How can a small protein grip a β-sheet surface where greasy leucine and methionine side chains lie among charged and polar groups? The site on the Shewanella chaperone SicP poses this problem: a binder must cover the hydrocarbon while leaving nearby polar atoms with hydrogen-bond partners.

The target sequence is: MNVHDQLLAQLGQALGLPLVFDANGQCLLMLDQKLMISIRYGDAQWTFYCMLAQKPQLTENHYWQTCLQLNLKLAEQGKGCICYEPQSDALLYLTFIPMPASSPLLSEFLGDLVDTYQALQSHVETEMTGTTSSINTINLSAGGQ

The starting design, a 73-residue minibinder, is: NNSLRFFSQQMADGVYEVTFIYTDDDGDKSTKKFIIKLDEKEIDDDDATDEELYILKLIIYFLRILQRLSKNN

The two are predicted to dock like this:
């Protein structure tokens, strides 16, 4: 059993989920009803792929400007980025943790990721309704709430 | 207030078992298991609720994205 499998099992124990990497080095889970997360390990890092939106209404420049403004804040904080995948017409949140990492560091990272993902998800949901601008404030610097 | 989590396990190339875990207001847990196949266009499961079918379709959609991204690396 390699170090990635051991670390994922420890994370799974903390979450109460039997997490296992598949043959492609990926593990898919959902937390808190809405947080779909895929974890992929590699030699230098674990990458986290988070589903933000499918089929966003991207005909308005407002949506792209908001995504780029959020990406500026994410980049300043080292918290990853919002990405658009055009073949599936999907918005994703991507971030990573460098390896090696301890189990406590990985758990803290996931907590921060969940908070950021929830904030981004709420902001994207507001923009897709088109009637009210974003949440009054997105707190991208706050750790685990 | 009820909560839902899931995790997936690969059964074969393109075939996943998804385990839904429900926790009710009293903290009691129950599970439902579904088999999804990425090469199929529709989910036909008589035991799935409308909400479960929606989530399973999102899972397939997400897994197809992830598979495509993996091939491009």
């Amino acid at each position: 059993m390699n170090v990635h499998d051991q670390l994922l099992a420890q994370l799974g124990q903390a979450l109460g989920l039997p997490l296992v990497f598949d043959a492609n080095g990926q593990c898919l889970l959902m937390l808190d009803q809405k947080l779909m997360i895929s974890i992929r390990y590699g030699d230098a890092q674990w990458t986290f792929y988070c589903m933000l939106a499918q089929k966003p209404q991207l005909t308005e420049n407002h949506y792209w400007q908001t995504c780029l403004q959020l990406n500026l804040k994410l980049a300043e904080q080292g918290k990853g980025c919002i990405c658009y995948e055009p073949q599936s017409d999907a918005l994703l949140y991507l971030t990573f943790i460098p390896m090696p990492a301890s189990s406590p560091l990985l758990s803290e990272f996931l907590g921060d990721l969940v908070d950021t993902y929830q904030a981004l998800q709420s902001h994207v949901e507001t923009e897709m309704t088109g009637t009210t601008s974003s949440i009054n404030t997105i707190n991208l610097s706050a750790g685990g709430q | 207030n009820n909560s839902l989590r899931f995790f997936s396990q690969q059964m074969a190339d393109g075939v996943y078992e998804v385990t839904f875990i429900y926790t009710d207001d009293d903290g009691d847990k129950s599970t439902k298991k579904f088999i999804i196949k990425l090469d199929e266009k529709e989910i036909d499961d008589d035991d799935a609720t409308d909400e479960e079918l929606y989530i399973l379709k999102l899972i397939i959609y997400f897994l197809r994205i992830l598979q495509r991204l993996s091939k491009n690396n």

The binder's first strand pairs with the target backbone at Leu28, Met30 and Gln33, while its helix lies across the sheet. Each step makes substitutions in the template, the best binder so far. All structures and binding effects here come from computation, not measurement, and may be mistaken.

What does Q10A/S70W do to the starting design?

It is predicted to leave binding about the same. On the binder's helix, Ser70 only grazes target Arg40, whereas tryptophan lies against Gln26, Arg40 and Tyr49 and hydrogen-bonds to that tyrosine. On the binder's strand, alanine gives up Gln10's hydrogen bond to the backbone of target Ala23. Gain and loss may cancel, and the template stays.

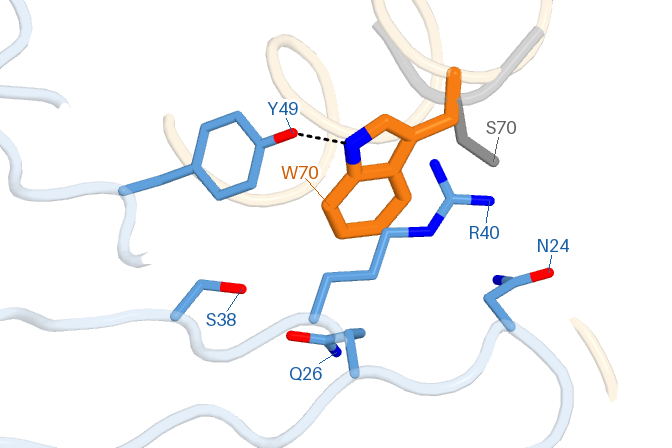
S70W is shown with the old side chain in gray, the new one in orange, and target residues including Gln26, Arg40 and Tyr49 in blue. Here and below, any dashes link polar atoms that lie close in one sampled model; the text counts only contacts that most of the models share.

How does L4S/F7Y, in the first strand, fare?

This pair is expected to hurt. Serine keeps Leu4's backbone pairing with target Gln33 but loses its hydrophobic contact with Met30. Tyrosine rests on target Pro18 just as Phe7 does. The missing leucine contact is a plausible cause, though neither substitution is tested alone.

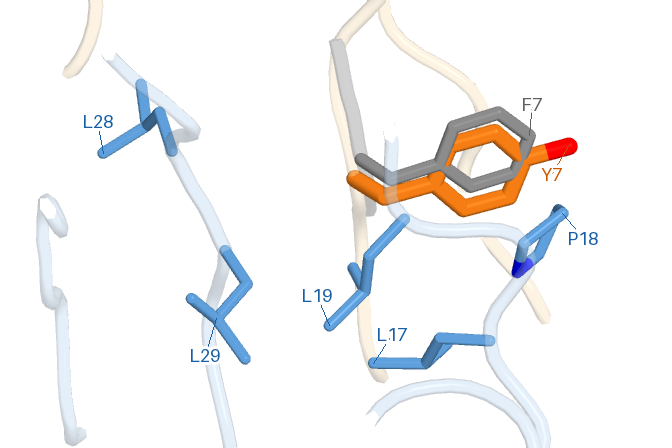
F7Y appears beside target Leu17, Pro18 and Leu19.

What follows from F6E/F7L?

It is predicted to impair binding. Binder Phe6 nestles among target Leu28, Leu29, Met30 and Met36, while glutamate hardly reaches Met30, and the backbone bonds to target Met30 and Gln33 disappear. Leucine also surrenders Phe7's contact with target Pro18. A charge on this oily patch probably helps unseat the strand.

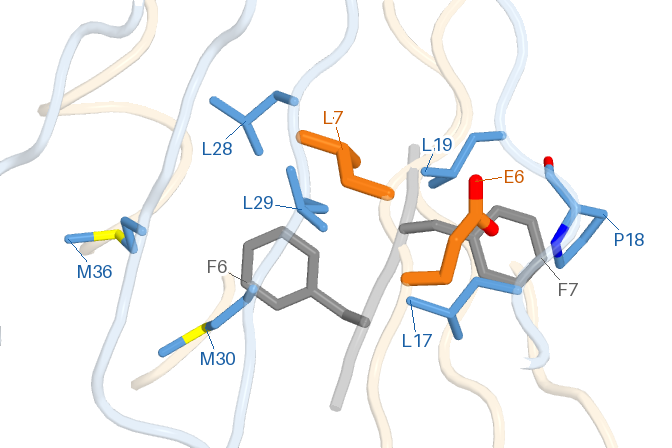
F6E/F7L is drawn with target Pro18, Leu28, Leu29, Met30 and Met36.

On the helix, what is the effect of Y61L/F62Y?

It is predicted to diminish binding sharply. Binder Phe62 fills a largely hydrophobic hollow around target Leu28, Met36, Tyr49 and Met51. Tyrosine finds backbone hydrogen bonds there but loses packing against target Ile37, Cys50 and Leu92, perhaps because its hydroxyl displaces the ring. Leucine at 61 also forfeits Tyr61's contacts with target Met51 and Ala90 and its bonds to the Ser88 and Asp89 backbone.

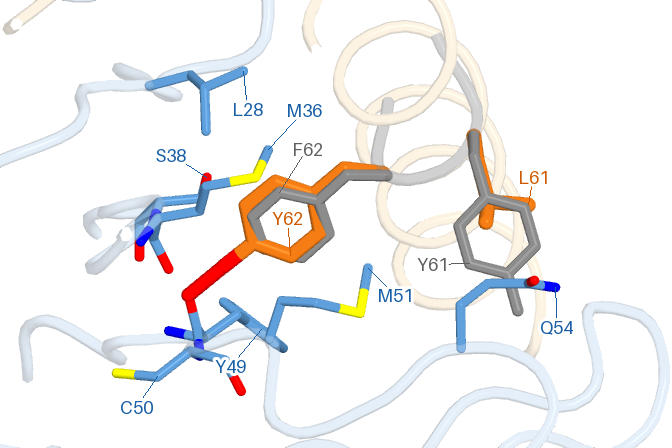
Y61L/F62Y is shown among target Leu28, Met36, Ser38, Tyr49, Met51 and Gln54.

Which way does F6L/R68E move the design?

The step is expected to hurt. Leucine at 6 holds target Leu29 and Met30 but no longer reaches Leu28 or Met36. Binder Arg68 forms a salt bridge with target Glu85 and hydrogen-bonds to Gln87 and Ser88. Glutamate loses these links and brings a negative charge toward an acidic neighbor, a likely penalty.

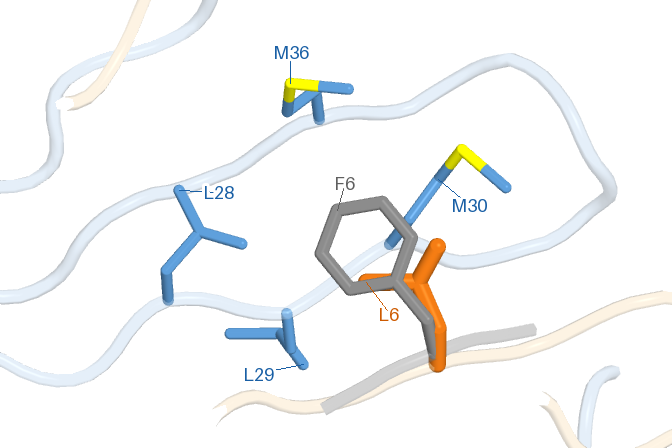
F6L is pictured with target Leu28, Leu29, Met30 and Met36.

What happens with I59V/L66W?

Binding is predicted to be severely impaired. The shorter valine lets go of most of Ile59's contact with target Met36. Binder Leu66 sits against target Ser38 and Tyr49, whereas tryptophan touches Gln26 and Tyr49 and hydrogen-bonds to Ser38. Binder Tyr61 meanwhile loses its hold on target Met51 and Ser88, suggesting that the altered side-chain sizes shift the helix.

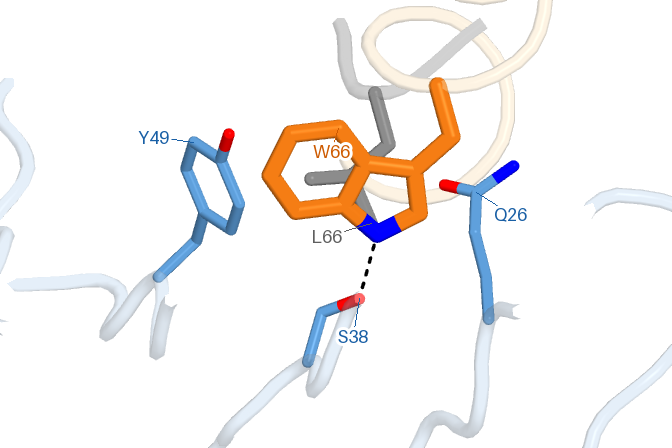
L66W is seen alongside target Gln26, Ser38 and Tyr49.

How does the design respond to F62W/L69P?

The pair is expected to hurt greatly. Tryptophan occupies Phe62's hollow without its contacts to target Cys50 and Leu92, and proline loses Leu69's contact with target Tyr49. The larger ring may fit poorly, and proline, lacking a backbone NH, may distort the helix. Either could explain why binder Ile59 and Tyr61 also lose contacts.

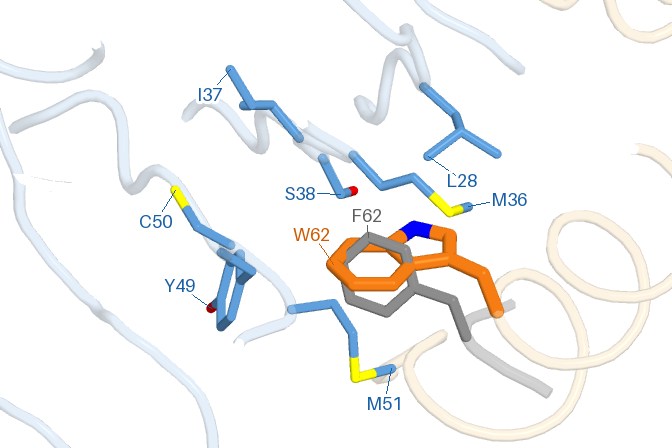
F62W is displayed with target Leu28, Met36, Tyr49, Cys50 and Met51.

What comes of F7I/N73D?

It is predicted to diminish binding. Isoleucine keeps Phe7's contact with target Pro18 and adds Leu17, while binder position 73 has no lasting contact before or after. Elsewhere, hydrogen bonds vanish between binder Ser8's side chain and target Leu28, and between binder Tyr16 and target Asp22. The strand may settle differently, but the local contacts do not explain the decline.

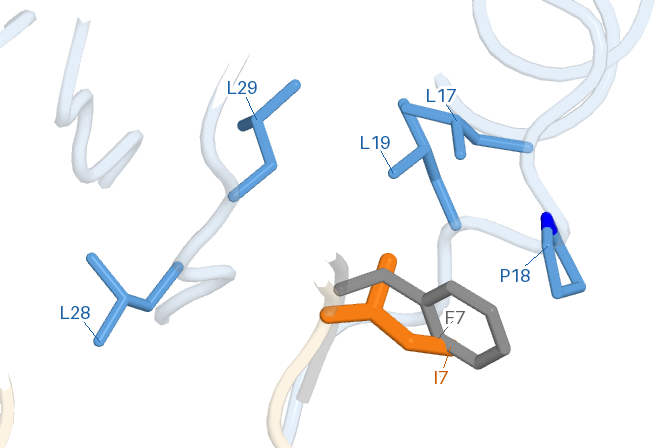
F7I is drawn near target Leu17, Pro18 and Leu19.

Where does Q10N/S70D lead?

This step is expected to hurt. Aspartate turns Ser70's glancing contact with target Arg40 into a salt bridge. However, asparagine, shorter than Gln10, misses the backbone of target Ala23, and binder Tyr16 loses its bond to target Asp22. A salt bridge competing with water may be too little compensation.

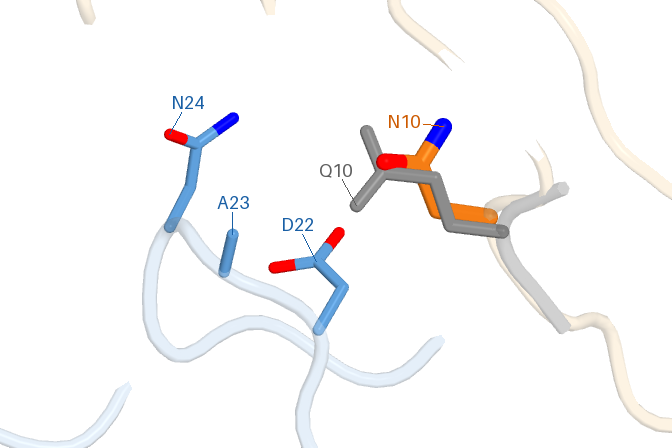
Q10N appears with target Asp22, Ala23 and Asn24.

What is the result of Y61F/L63H?

Predicted binding hardly moves, so the template stays. Phenylalanine retains Tyr61's packing against target Met51, Gln54, Ser88 and Ala90 without its hydrogen bonds, suggesting that the ring matters more than the hydroxyl. Histidine takes over Leu63's contact with target Leu28.

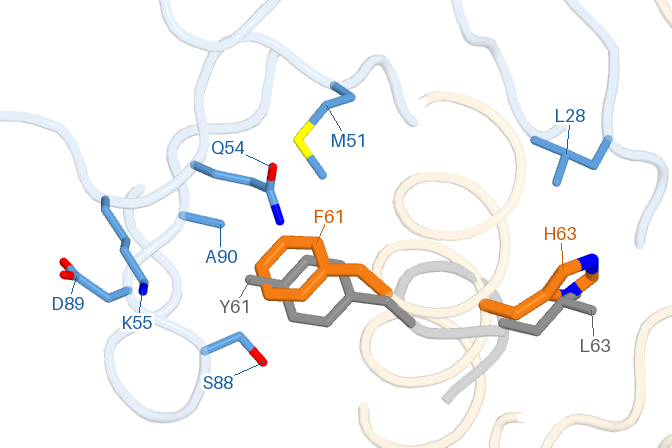
Y61F/L63H is shown with target Leu28, Met51, Gln54, Ser88 and Ala90.

How does L4I/M11I compare with the template?

It is expected to make little difference and is not kept. Isoleucine preserves Leu4's contact with target Met30 and its backbone pairing with Gln33, and also leans on that glutamine. Binder position 11 stays clear of the target with either side chain.

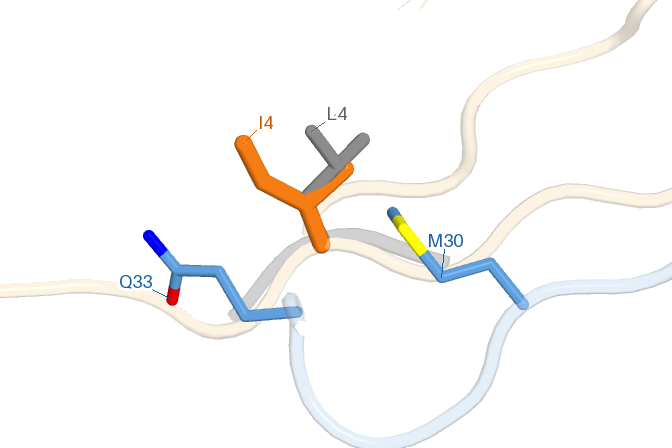
L4I is pictured beside target Met30 and Gln33.

What does Q10R/Y61S bring?

It is predicted to impair binding. Arginine still lies against target Asp22 but lacks Gln10's bond to the target's Ala23 backbone. Serine replaces Tyr61's broad contact, spanning target Met51 to Ala90, with a hydrogen bond to Gln54. Such a small side chain probably leaves that surface uncovered, though both substitutions may contribute.

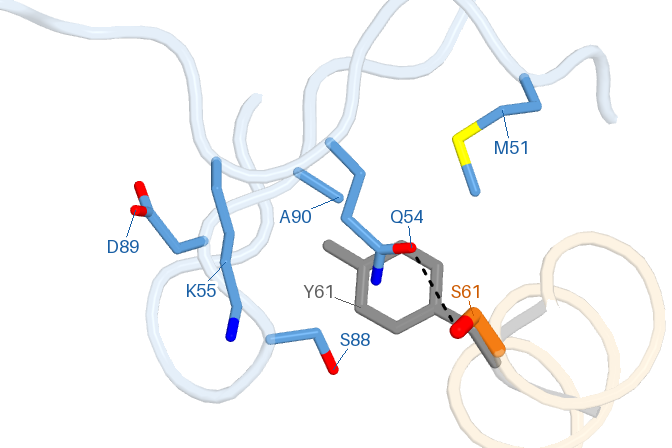
Y61S is seen with target Met51, Gln54, Ser88 and Ala90.

What about R5D/S70W?

This pair is predicted to improve binding and becomes the template. Binder Arg5 touches target Leu31 and bonds to the Leu15 backbone; aspartate instead bonds to the backbone of target Asp32, despite their like charges. New hydrogen bonds also join binder Leu4 to target Asp32 and binder Glu51 to target Gln33. Trp70 again covers target Gln26, Arg40 and Tyr49, now adding Asn24. Since S70W gives no net gain alongside Q10A, its benefit may depend on keeping Gln10, or R5D may supply the improvement.

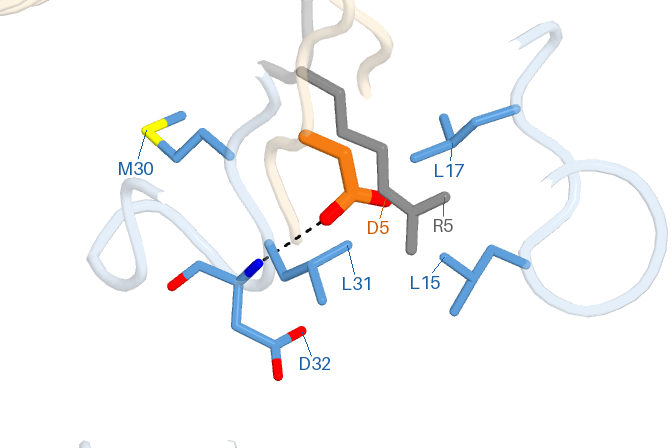
R5D is drawn with target Leu15, Leu31 and Asp32.

From this template, how does D5Y/E51S fare?

It is expected to hurt. Tyrosine at 5 lies against target Leu17 and Leu31 and hydrogen-bonds to Asp32, but binder Leu4 loses its backbone pairing with that aspartate. Serine also drops Glu51's bond to target Gln33. The added packing apparently cannot replace these polar links to the target loop.

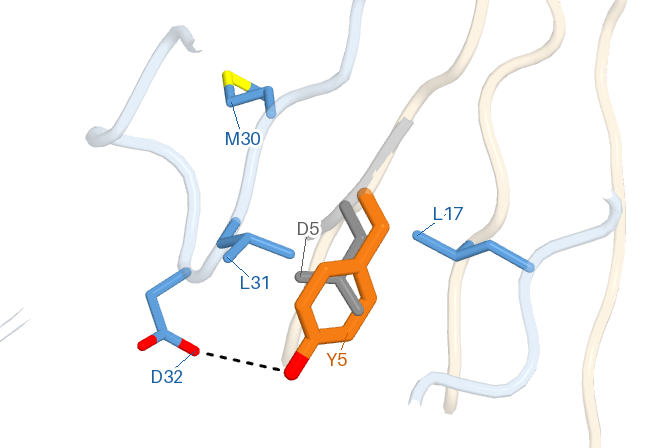
D5Y is displayed near target Leu17, Leu31 and Asp32.

What is the effect of Q10A/L58K?

It is predicted to diminish binding substantially. Alanine again removes Gln10's bond to target Ala23. Lysine touches target Met36 as Leu58 does, but carries a charge into hydrophobic surroundings, where shedding water is costly. That makes lysine the likelier cause, although Q10A's own cost may be masked by S70W in the first step.

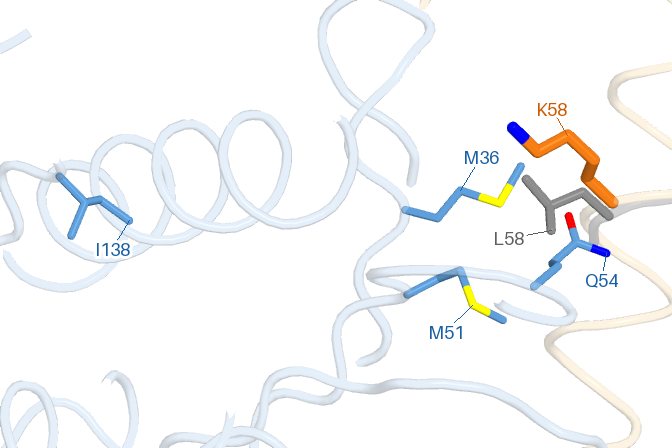
L58K appears among target Met36, Met51 and Gln54.

What happens when F6L/Y61F is tried?

The combination is predicted to boost binding and is carried forward. Leucine keeps Phe6's backbone pairing and contacts with target Leu29 and Met30, releasing Leu28 and Met36. Phenylalanine keeps Tyr61's packing but not its bond to target Ser88. Binder Asp5, Ser8 and Leu58 gain contacts with target Leu31, Leu28 and Met51, respectively, so the trimmer side chains may let the binder settle closer. Neither earns sole credit, but the result points to R68E as the liability in F6L/R68E.

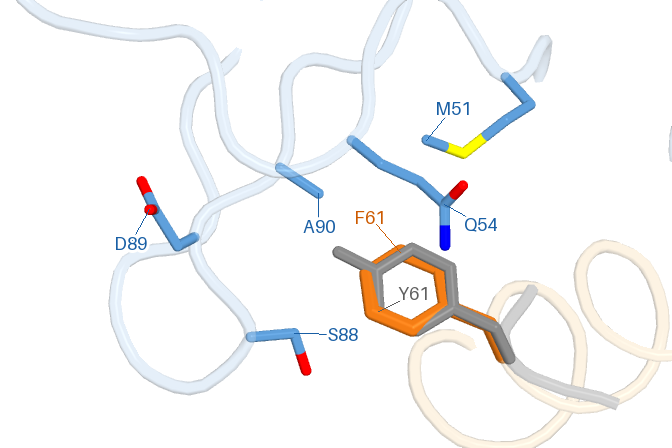
Y61F is pictured with target Met51, Gln54, Ser88 and Ala90.

How does the design respond to L4I/S8A?

Binding is expected to hold steady, and the template stays. Isoleucine retains Leu4's contacts and adds a backbone hydrogen bond to target Gln33. Alanine, like Ser8, touches target Leu28 and pairs with its backbone, so the serine hydroxyl seems dispensable here.

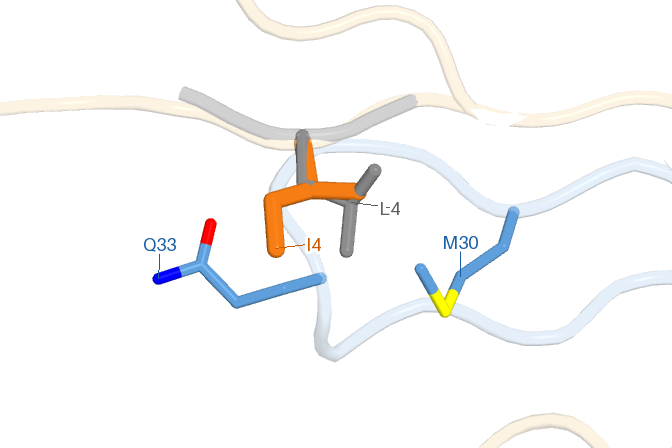
L4I is shown next to target Met30 and Gln33.

What follows from Q9N/L69I?

No appreciable change in binding is predicted, and neither substitution is kept. Binder position 9 trades a faint contact with target Pro18 for one with Val20. Leu69 only skims target Glu85 and Leu92 in this template, and isoleucine skims Leu92, so little seems to be at stake.

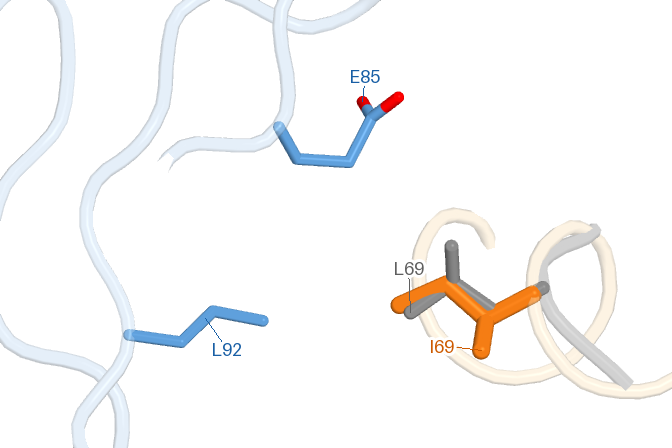
L69I is drawn beside target Glu85 and Leu92.

What does Q9N/I55L do?

It is expected neither to help nor to hurt, leaving the template in place. Binder Asn9 again just brushes target Val20, and leucine covers target Met30 as Ile55 does, consistent with their similar size and greasiness.

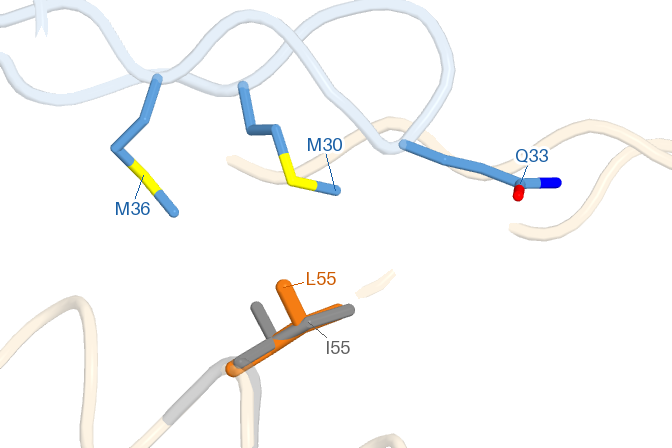
I55L is seen with target Met30, Gln33 and Met36.

The best design overall carries R5D/F6L/Y61F/S70W and is predicted to bind better than the start, with a confidently modelled interface: NNSLDLFSQQMADGVYEVTFIYTDDDGDKSTKKFIIKLDEKEIDDDDATDEELYILKLIIFFLRILQRLWKNN

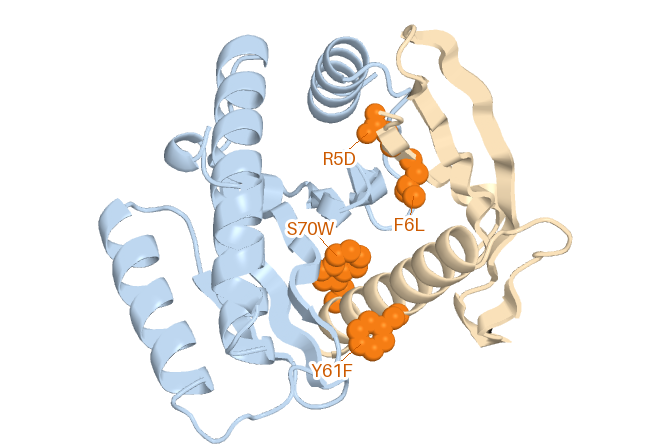
The whole final complex shows the target in pale blue and the binder in pale orange, with side chains that differ from the start as orange spheres.

What, then, does SicP want from a binder?

The predictions favor a strand that pairs with the target backbone through binder positions 4, 6 and 8. Leucine or isoleucine suits 4, and leucine or phenylalanine suits 6, both covering target Met30. Along the edge, the favored design keeps Phe7 against target Pro18, with hydrogen bonds from Gln10, Tyr16, Asp5 and Glu51 to the target's loops.

On the binder's helix, they favor a hydrophobic face centered on Phe62, with an aromatic ring at 61 and aliphatic side chains at 55, 58, 59 and 66. At the rim, Arg68 complements target Glu85, and Trp70 covers target Arg40 and Tyr49.

Because the substitutions come in pairs, individual blame remains an inference. Still, the predictions favor avoiding charge at binder positions 6 and 58, an acid at 68, small polar residues at 4 and 61, bulkier side chains at 62 and 66, and proline within the helix.